The binder, a nanobody, covers a mostly helical surface of an anti-sigma factor antagonist, where arginines border a hydrophobic patch.

Target: MDEWRLNKETVRMELNVERDGGTVVVGAGERIDGTNAREFQSALEDAIEETDRAVILDLADLTYISSAGLRAILMTARSLRRQDAALAVCSLTDSVREVFEISGFNQIIPVHSSRDDAVNALNG

Starting binder: EVQLVESGGGLVQPGGSLRLSCTTSTSLDDFDILGWYRQAPGKQRELVASILFQGTTKYADSMKGRFTISRDNARNTVFLEMNNLTTEDTAVYYCNARDWGDVIEPLNYWGQGTQVTVSS

The two are predicted to dock like this:
């Protein structure tokens, strides 16, 4: 029995991806913490194409995010700047909104109340 | 070690203009927010203008339309163009840079400040 070998096989996180032209909307699951934040970042980056100019992270289903999850979002947003693209977040639950506000993360990542608002802001 | 150096302050008459510069010792791309704050005697330091790494700018309401923040990545320099100055703009102006590398508590860097005095 080889438990450390099983830990080498990373379970890929599946994200809900919707694309319209240069805009991609990515949905995340219920929880992002230290155990899955790296997988989340990899899955998010894999969902983004070179021609995407607006990435909207729809967090309507997210009820918990750790500092590792916030860092994954920040690193993705920083990487997008290099391809002249931007990241925004929408539909925060009350608990996640509080985390964004306490950390000051809403100062550096645009937050919108709905997907439509985020799309209009990034494309408008 | 991160260093921010402001320049361009001085004495100007009401209605005049000044351009402040802030040169950073590292690339501007190392920071998530770059900005200008000011502090008049006896008052708290207040935001004047900021620019996010994604390009979005923010201005305090009283500066909107009169002040413009910009950046030149090639020169590691952030600018504040100030127009239609009034005596209420008299303050020490500080350059600020913030880095959310530690998302719990961002690293916060300040320059030494440059004095702007608006007097007839």
């Amino acid at each position: 029995m080889d438990e450390w070998r099983l830990n080498k096989e990373t379970v890929r996180m599946e994200l809900n991806v919707e694309r319209d032209g240069g805009t991609v909307v990515v949905g995340a699951g219920e929880r992002i913490d230290g155990t899955n934040a790296r997988e989340f970042q990899s899955a998010l980056e894999d969902a983004i194409e070179e021609t995407d100019r607006a990435v909207i992270l729809d967090l309507a289903d997210l009820t918990y995010i750790s500092s590792a999850g916030l860092r994954a979002i920040l690193m993705t947003a920083r990487s997008l700047r290099r391809q002249d693209a931007a990241l925004a977040v929408c539909s925060l639950t009350d608990s996640v909104r509080e985390v964004f506000e306490i950390s000051g993360f809403n100062q550096i990542i645009p937050v919108h109340s709905s997907r439509d608002d985020a799309v209009n802001a990034l494309n408008g | 070690e991160v260093q921010l150096v402001e320049s361009g302050g001085g004495l100007v008459q009401p209605g005049g203009s000044l351009r402040l510069s802030c040169t950073t010792s590292t690339s501007l791309d190392d920071f998530d927010i770059l900005g200008w704050y000011r502090q008049a005697p006896g008052k708290q330091r207040e935001l004047v203008a900021s620019i996010l790494f994604q390009g979005t700018t923010k201005y305090a309401d009283s500066m909107k339309g009169r002040f413009t923040i910009s950046r030149d990545n090639a020169r590691n320099t952030v600018f504040l163009e100030m127009n239609n100055l009034t005596t209420e703009d008299t303050a020490v102006y500080y350059c600020n840079a913030r880095d959310w590398g530690d998302v719990i508590e961002p690293l916060n860097y300040w320059g030494q400040g440059t004095q702007v005095t608006v007097s007839s």

Each effect described here comes from scoring a predicted structure of the interface, so both structures and outcomes are computed rather than measured. Numbering is sequential along each chain, and all mutations are in the binder.

## Round 1

Q: Do D32E, I33V, F53I and V103T improve predicted complementarity with the target?

A: No, predicted binding worsens. In the starting design, D32 forms a salt bridge with target R78, while I33, F53 and V103 pack against hydrophobic target residues including L70, L74 and I108. The variant cannot be placed reliably, so its contacts cannot single out a cause.

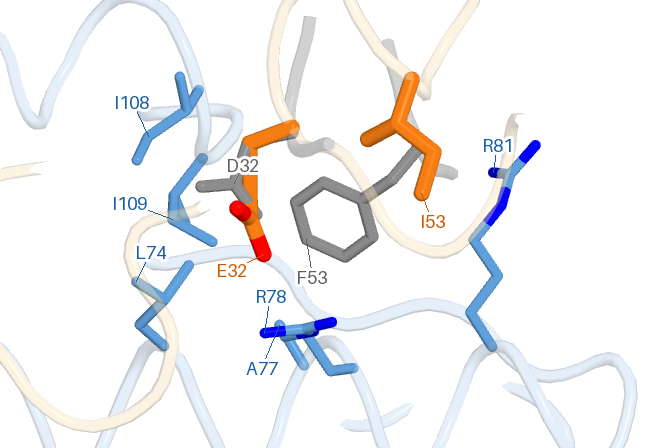
F53I and D32E near target L74, R78, R81 and I108, with old side chains gray, new ones orange and target residues blue. Throughout, dashed lines are the polar contacts of just the one model drawn; only those that persist from model to model count as bonds in the text.

## Round 2

Q: Do F53W, R98E and D99Y compromise predicted recognition of the target?

A: Yes, modelled recognition suffers. Originally, R98 hydrogen-bonds to target Q107 and D99 pairs with target R78. These mutations reverse one charge, remove another and enlarge the ring at 53, leaving no trustworthy pose to interpret.

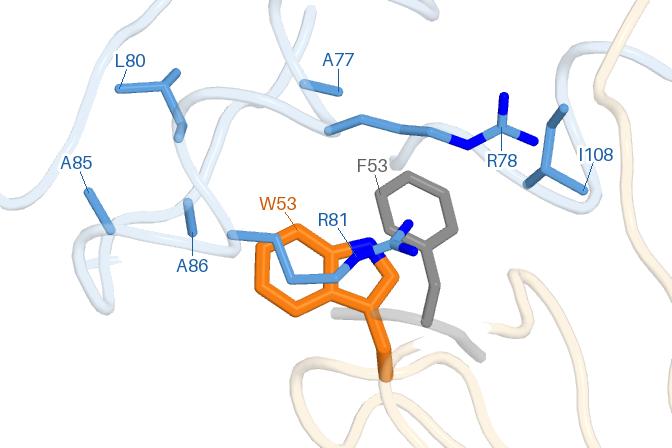
F53W beside target A77, R78, R81 and I108.

## Round 3

Q: What impact do Q54E, W100L and V103L have on predicted binding strength?

A: It decreases. Q54 originally hydrogen-bonds to the backbone of target L87, and W100 to that of target S103. Leucine at 100 lacks that side-chain donor, which may matter, but the variant's placement is too uncertain to tell.

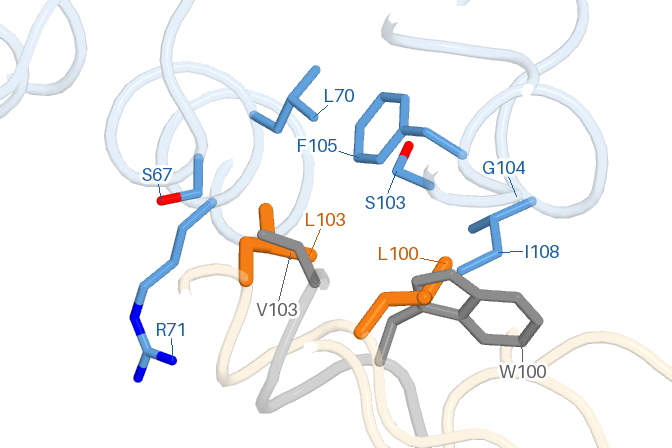
V103L and W100L near target L70, R71, S103 and F105.

## Round 4

Q: Predicted gain, loss or no change from F53H?

A: Essentially no change, so the starting design remains the running best. Histidine gives up phenylalanine's packing on target L74, A77, R78 and I108 and rests against target R81. Binder Q54 loses its hydrogen bond, while D32 gains a salt bridge to target R81, perhaps compensating.

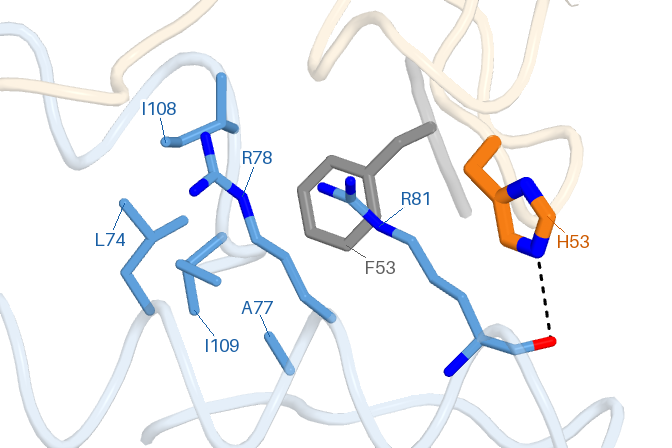
F53H near target L74, A77, R78, R81 and I108.

## Round 5

Q: Is the variant with I33L, F53H, Q54R and G55P predicted to bind more strongly?

A: Yes, and it becomes the running best. Binder R54 hydrogen-bonds to the backbone of target R53 instead of L87, and binder H53 to that of target R81. L33 keeps its packing on target I108, and P55 makes no lasting contact. F53H alone is neutral, so the gain probably needs at least one of the other mutations.

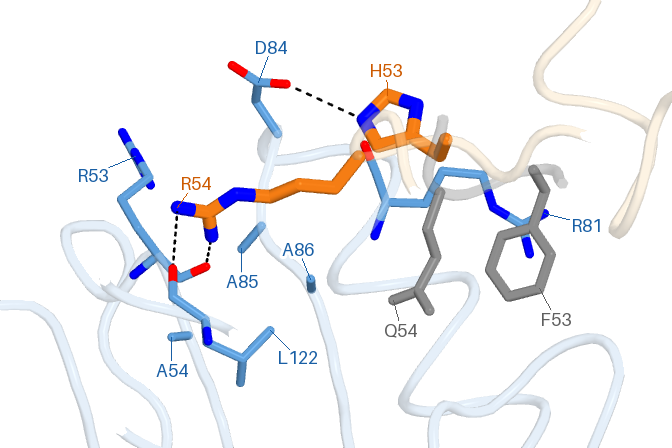
Q54R and F53H near target R53, R81, A85 and A86.

## Round 6

Q: Do D29S and L33V improve predicted complementarity?

A: No, predicted binding worsens sharply, and no reliable pose emerges. In the running best, D29's backbone bonds to target R81 and L33 packs on target I108. Valine may be too short at 33, as round 1 also hints, but it is never tested alone.

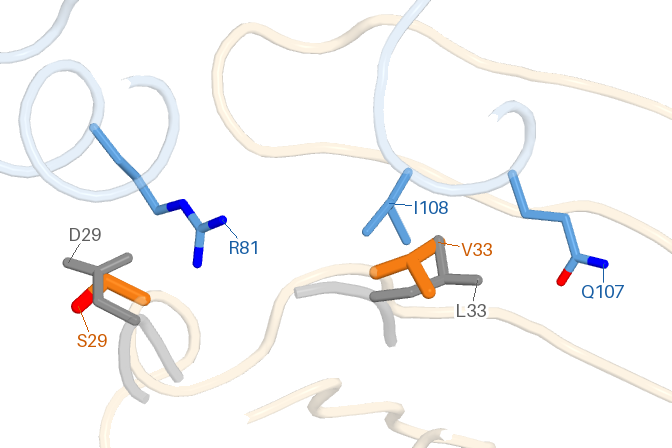
L33V and D29S near target R81, Q107 and I108.

## Round 7

Q: Do D29N, D99E and G101Y compromise predicted recognition?

A: Yes, it is compromised. N29 keeps the backbone bond to target R81, but E99 loses aspartate's salt bridge to target R78, and Y101 only grazes that arginine. Binder W100 trades its bond to target S103 for one to R78 and leaves F105, suggesting an unfavorable shift in CDR3.

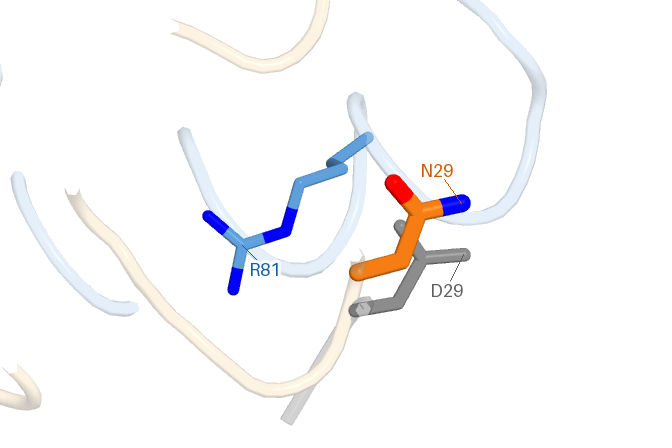
D29N beside target R81.

## Round 8

Q: What impact do D32H, L52D and I104R have on predicted binding strength?

A: It falls steeply, and the variant has no dependable pose. D32H removes the acid that pairs with target R78 and R81, L52D puts a charge where leucine covers target I108 and P110, and I104R adds positive charge near an arginine-rich surface. Any of these could contribute.

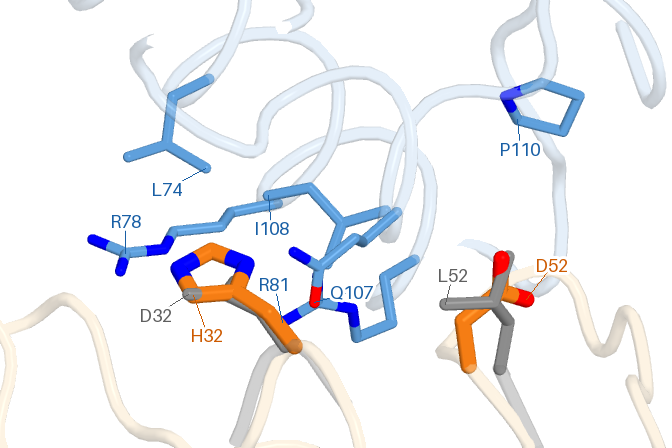
D32H and L52D, overlaid on the earlier design's pose, near target R78, R81, I108 and P110.

## Round 9

Q: Predicted gain, loss or no change from L52D and R54L?

A: Loss. D52 abandons leucine's packing on target I108 and P110, plausibly because a charged group suits them poorly. L54 still touches target A86 but cannot donate arginine's hydrogen bond to the backbone of target R53.

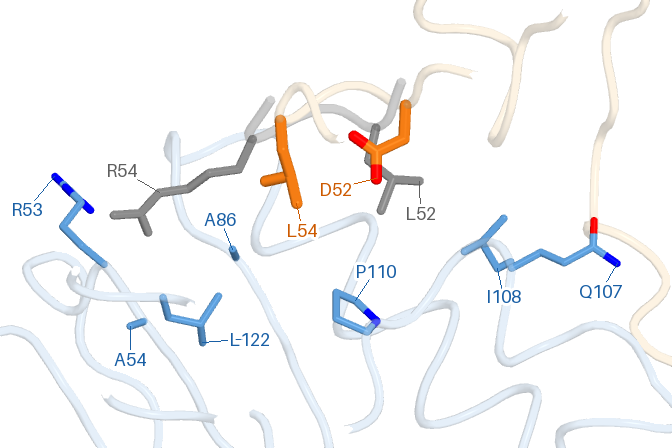
R54L and L52D near target R53, A86, I108 and P110.

## Round 10

Q: Is the D29L variant predicted to be a stronger binder?

A: Yes, and it is the new running best. Leucine keeps the backbone bond to target R81 and adds packing against it, probably along arginine's hydrocarbon stem. Nearby, binder D30 gains a salt bridge to target R82, and binder H53 bonds to the backbone of target A85.

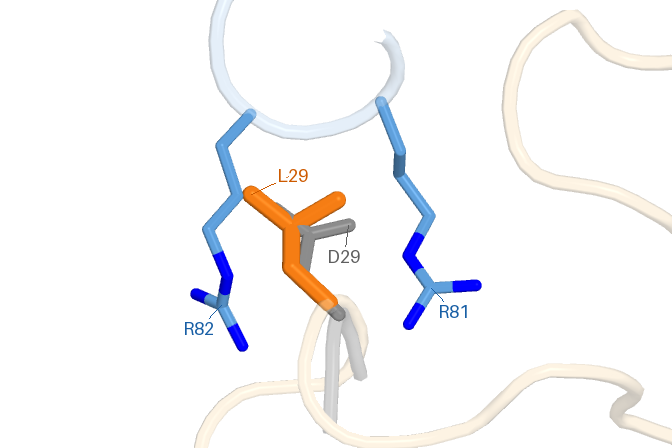
D29L beside target R81 and R82.

## Round 11

Q: Do L29I, D32N, R98S and V103P improve predicted complementarity?

A: No, modelled binding becomes far worse. I29 stops packing on target R81, S98 loses a faint contact with target Q107, and P103 leaves target L70 and F105 for L74. Uncharged N32 forfeits both salt bridges to target R78 and R81, a likely but unisolated cause.

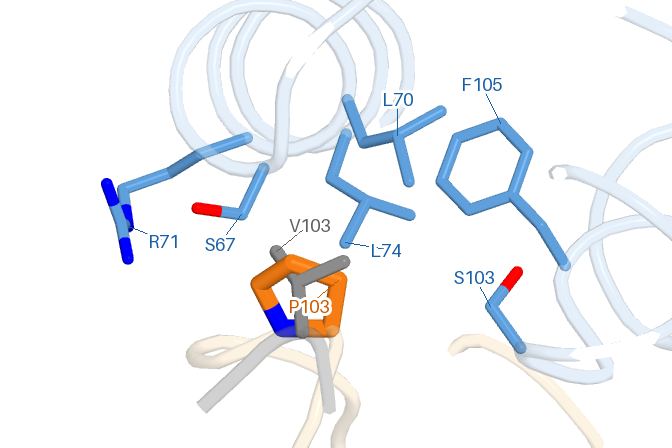
V103P near target L70, R71, L74 and F105.

## Round 12

Q: Do F31I, R98L and W100Y compromise predicted recognition?

A: No, it improves, and all three join the running best. Y100 keeps tryptophan's bond to the backbone of target S103, adds one to that of target G104, and bonds to target R78 through its own backbone. I31 loses a backbone bond to target R81, and L98 only brushes target Q107 and I108. Tyrosine's hydroxyl may suit this site, though the credit cannot be divided.

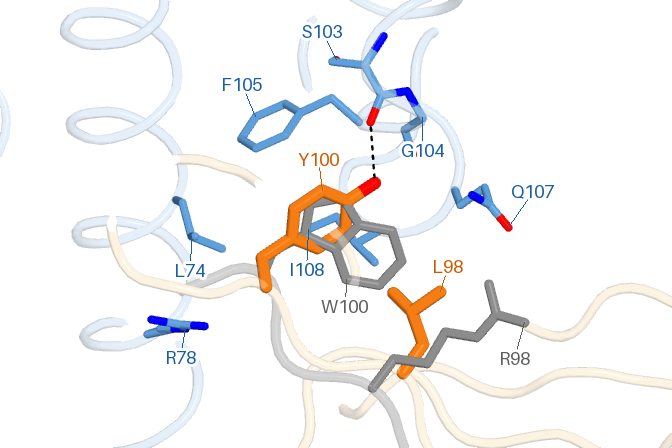
W100Y and R98L near target R78, S103, G104, Q107 and I108.

## Round 13

Q: What impact does L29E have on predicted binding strength?

A: It decreases. Both residues make the same backbone bond to target R81, so the contacts do not explain the drop. Despite the neighboring arginine, glutamate forms no salt bridge.

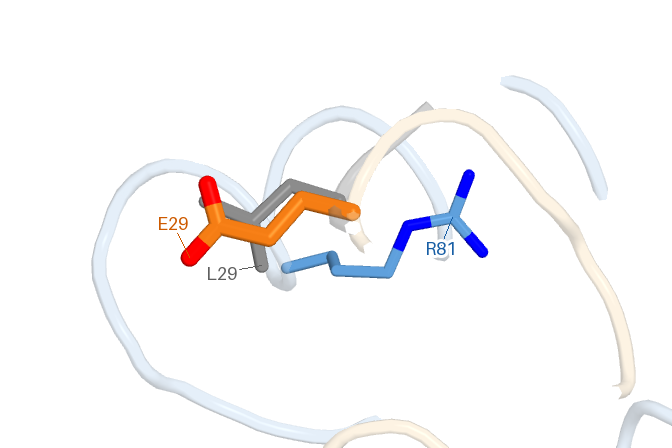
L29E beside target R81.

## Round 14

Q: Predicted gain, loss or no change from K58N and D99I?

A: Gain, and both enter the running best. Position 58 has no stable target contact before or after, and I99 replaces a salt bridge to target R78 with a glancing touch. Binder L29 regains packing on target R81, and Y100 picks up target F105, so the benefit may be indirect. Losing this salt bridge alone therefore seems unlikely to explain round 7.

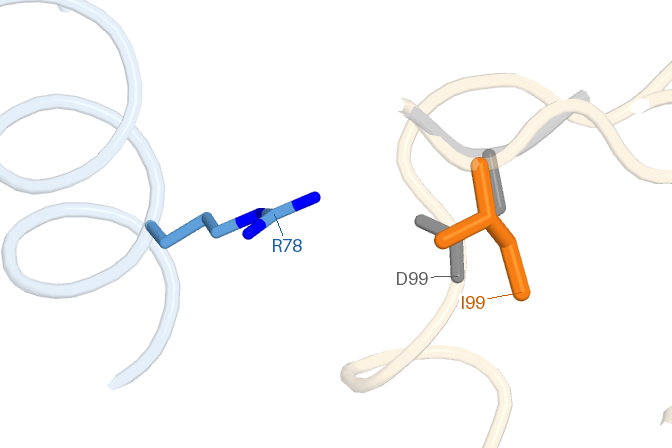
D99I beside target R78.

## Round 15

Q: Is the L33P variant predicted to be a stronger binder?

A: No, it is predicted to be much weaker and cannot be placed with confidence. L33 packs on target Q107. Proline shortens that reach and restricts the backbone, possibly disturbing neighboring D32.

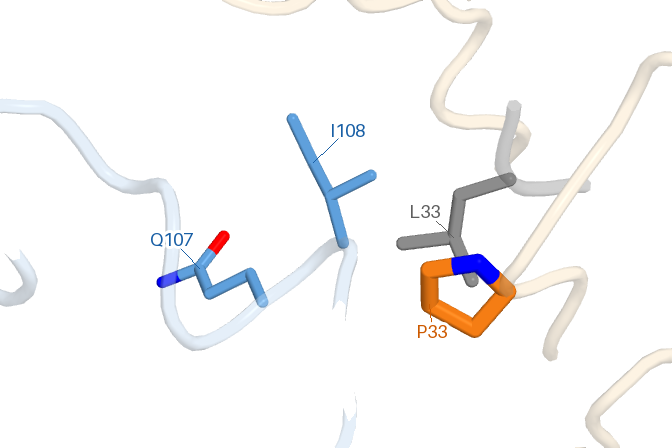
L33P near target Q107 and I108.

## What the target wants

The best design overall comes from round 14 and carries D29L, F31I, I33L, F53H, Q54R, G55P, K58N, R98L, D99I and W100Y. It is predicted to bind far better than the start, with a confidently modelled interface.

Final binder: EVQLVESGGGLVQPGGSLRLSCTTSTSLLDIDLLGWYRQAPGKQRELVASILHRPTTNYADSMKGRFTISRDNARNTVFLEMNNLTTEDTAVYYCNALIYGDVIEPLNYWGQGTQVTVSS

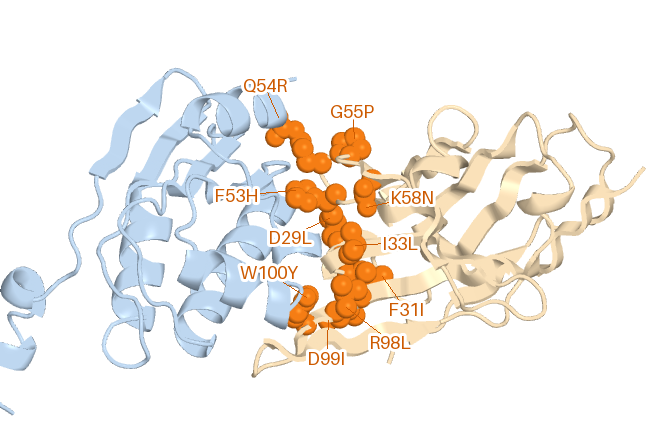
The final complex, with the target pale blue, the binder pale orange and side chains that differ from the start as orange spheres.

At the arginines, the predictions favor binder D32 paired with target R78 and R81, and leucine at 29 against R81. Binder D102, never mutated, pairs with target R71. An acid is not always preferred, since leucine beats both acids at 29 and the one at 99 is dispensable.

The predictions also favor hydrophobic cover, with binder L33 on target Q107, L52 on target I108 and P110, and I104 on target L70 and F105. Hydrogen bonds to the target's backbone come from binder H53 (to A85), R54 (to R53 and L122) and Y100 (to S103, G104 and F105).

The clearest things to avoid are glutamate at 29 and proline at 33, each predicted to weaken binding on its own. Replacing binder D32 or V103, or placing valine at 33 or aspartate at 52, also accompanies predicted losses, though only alongside other mutations.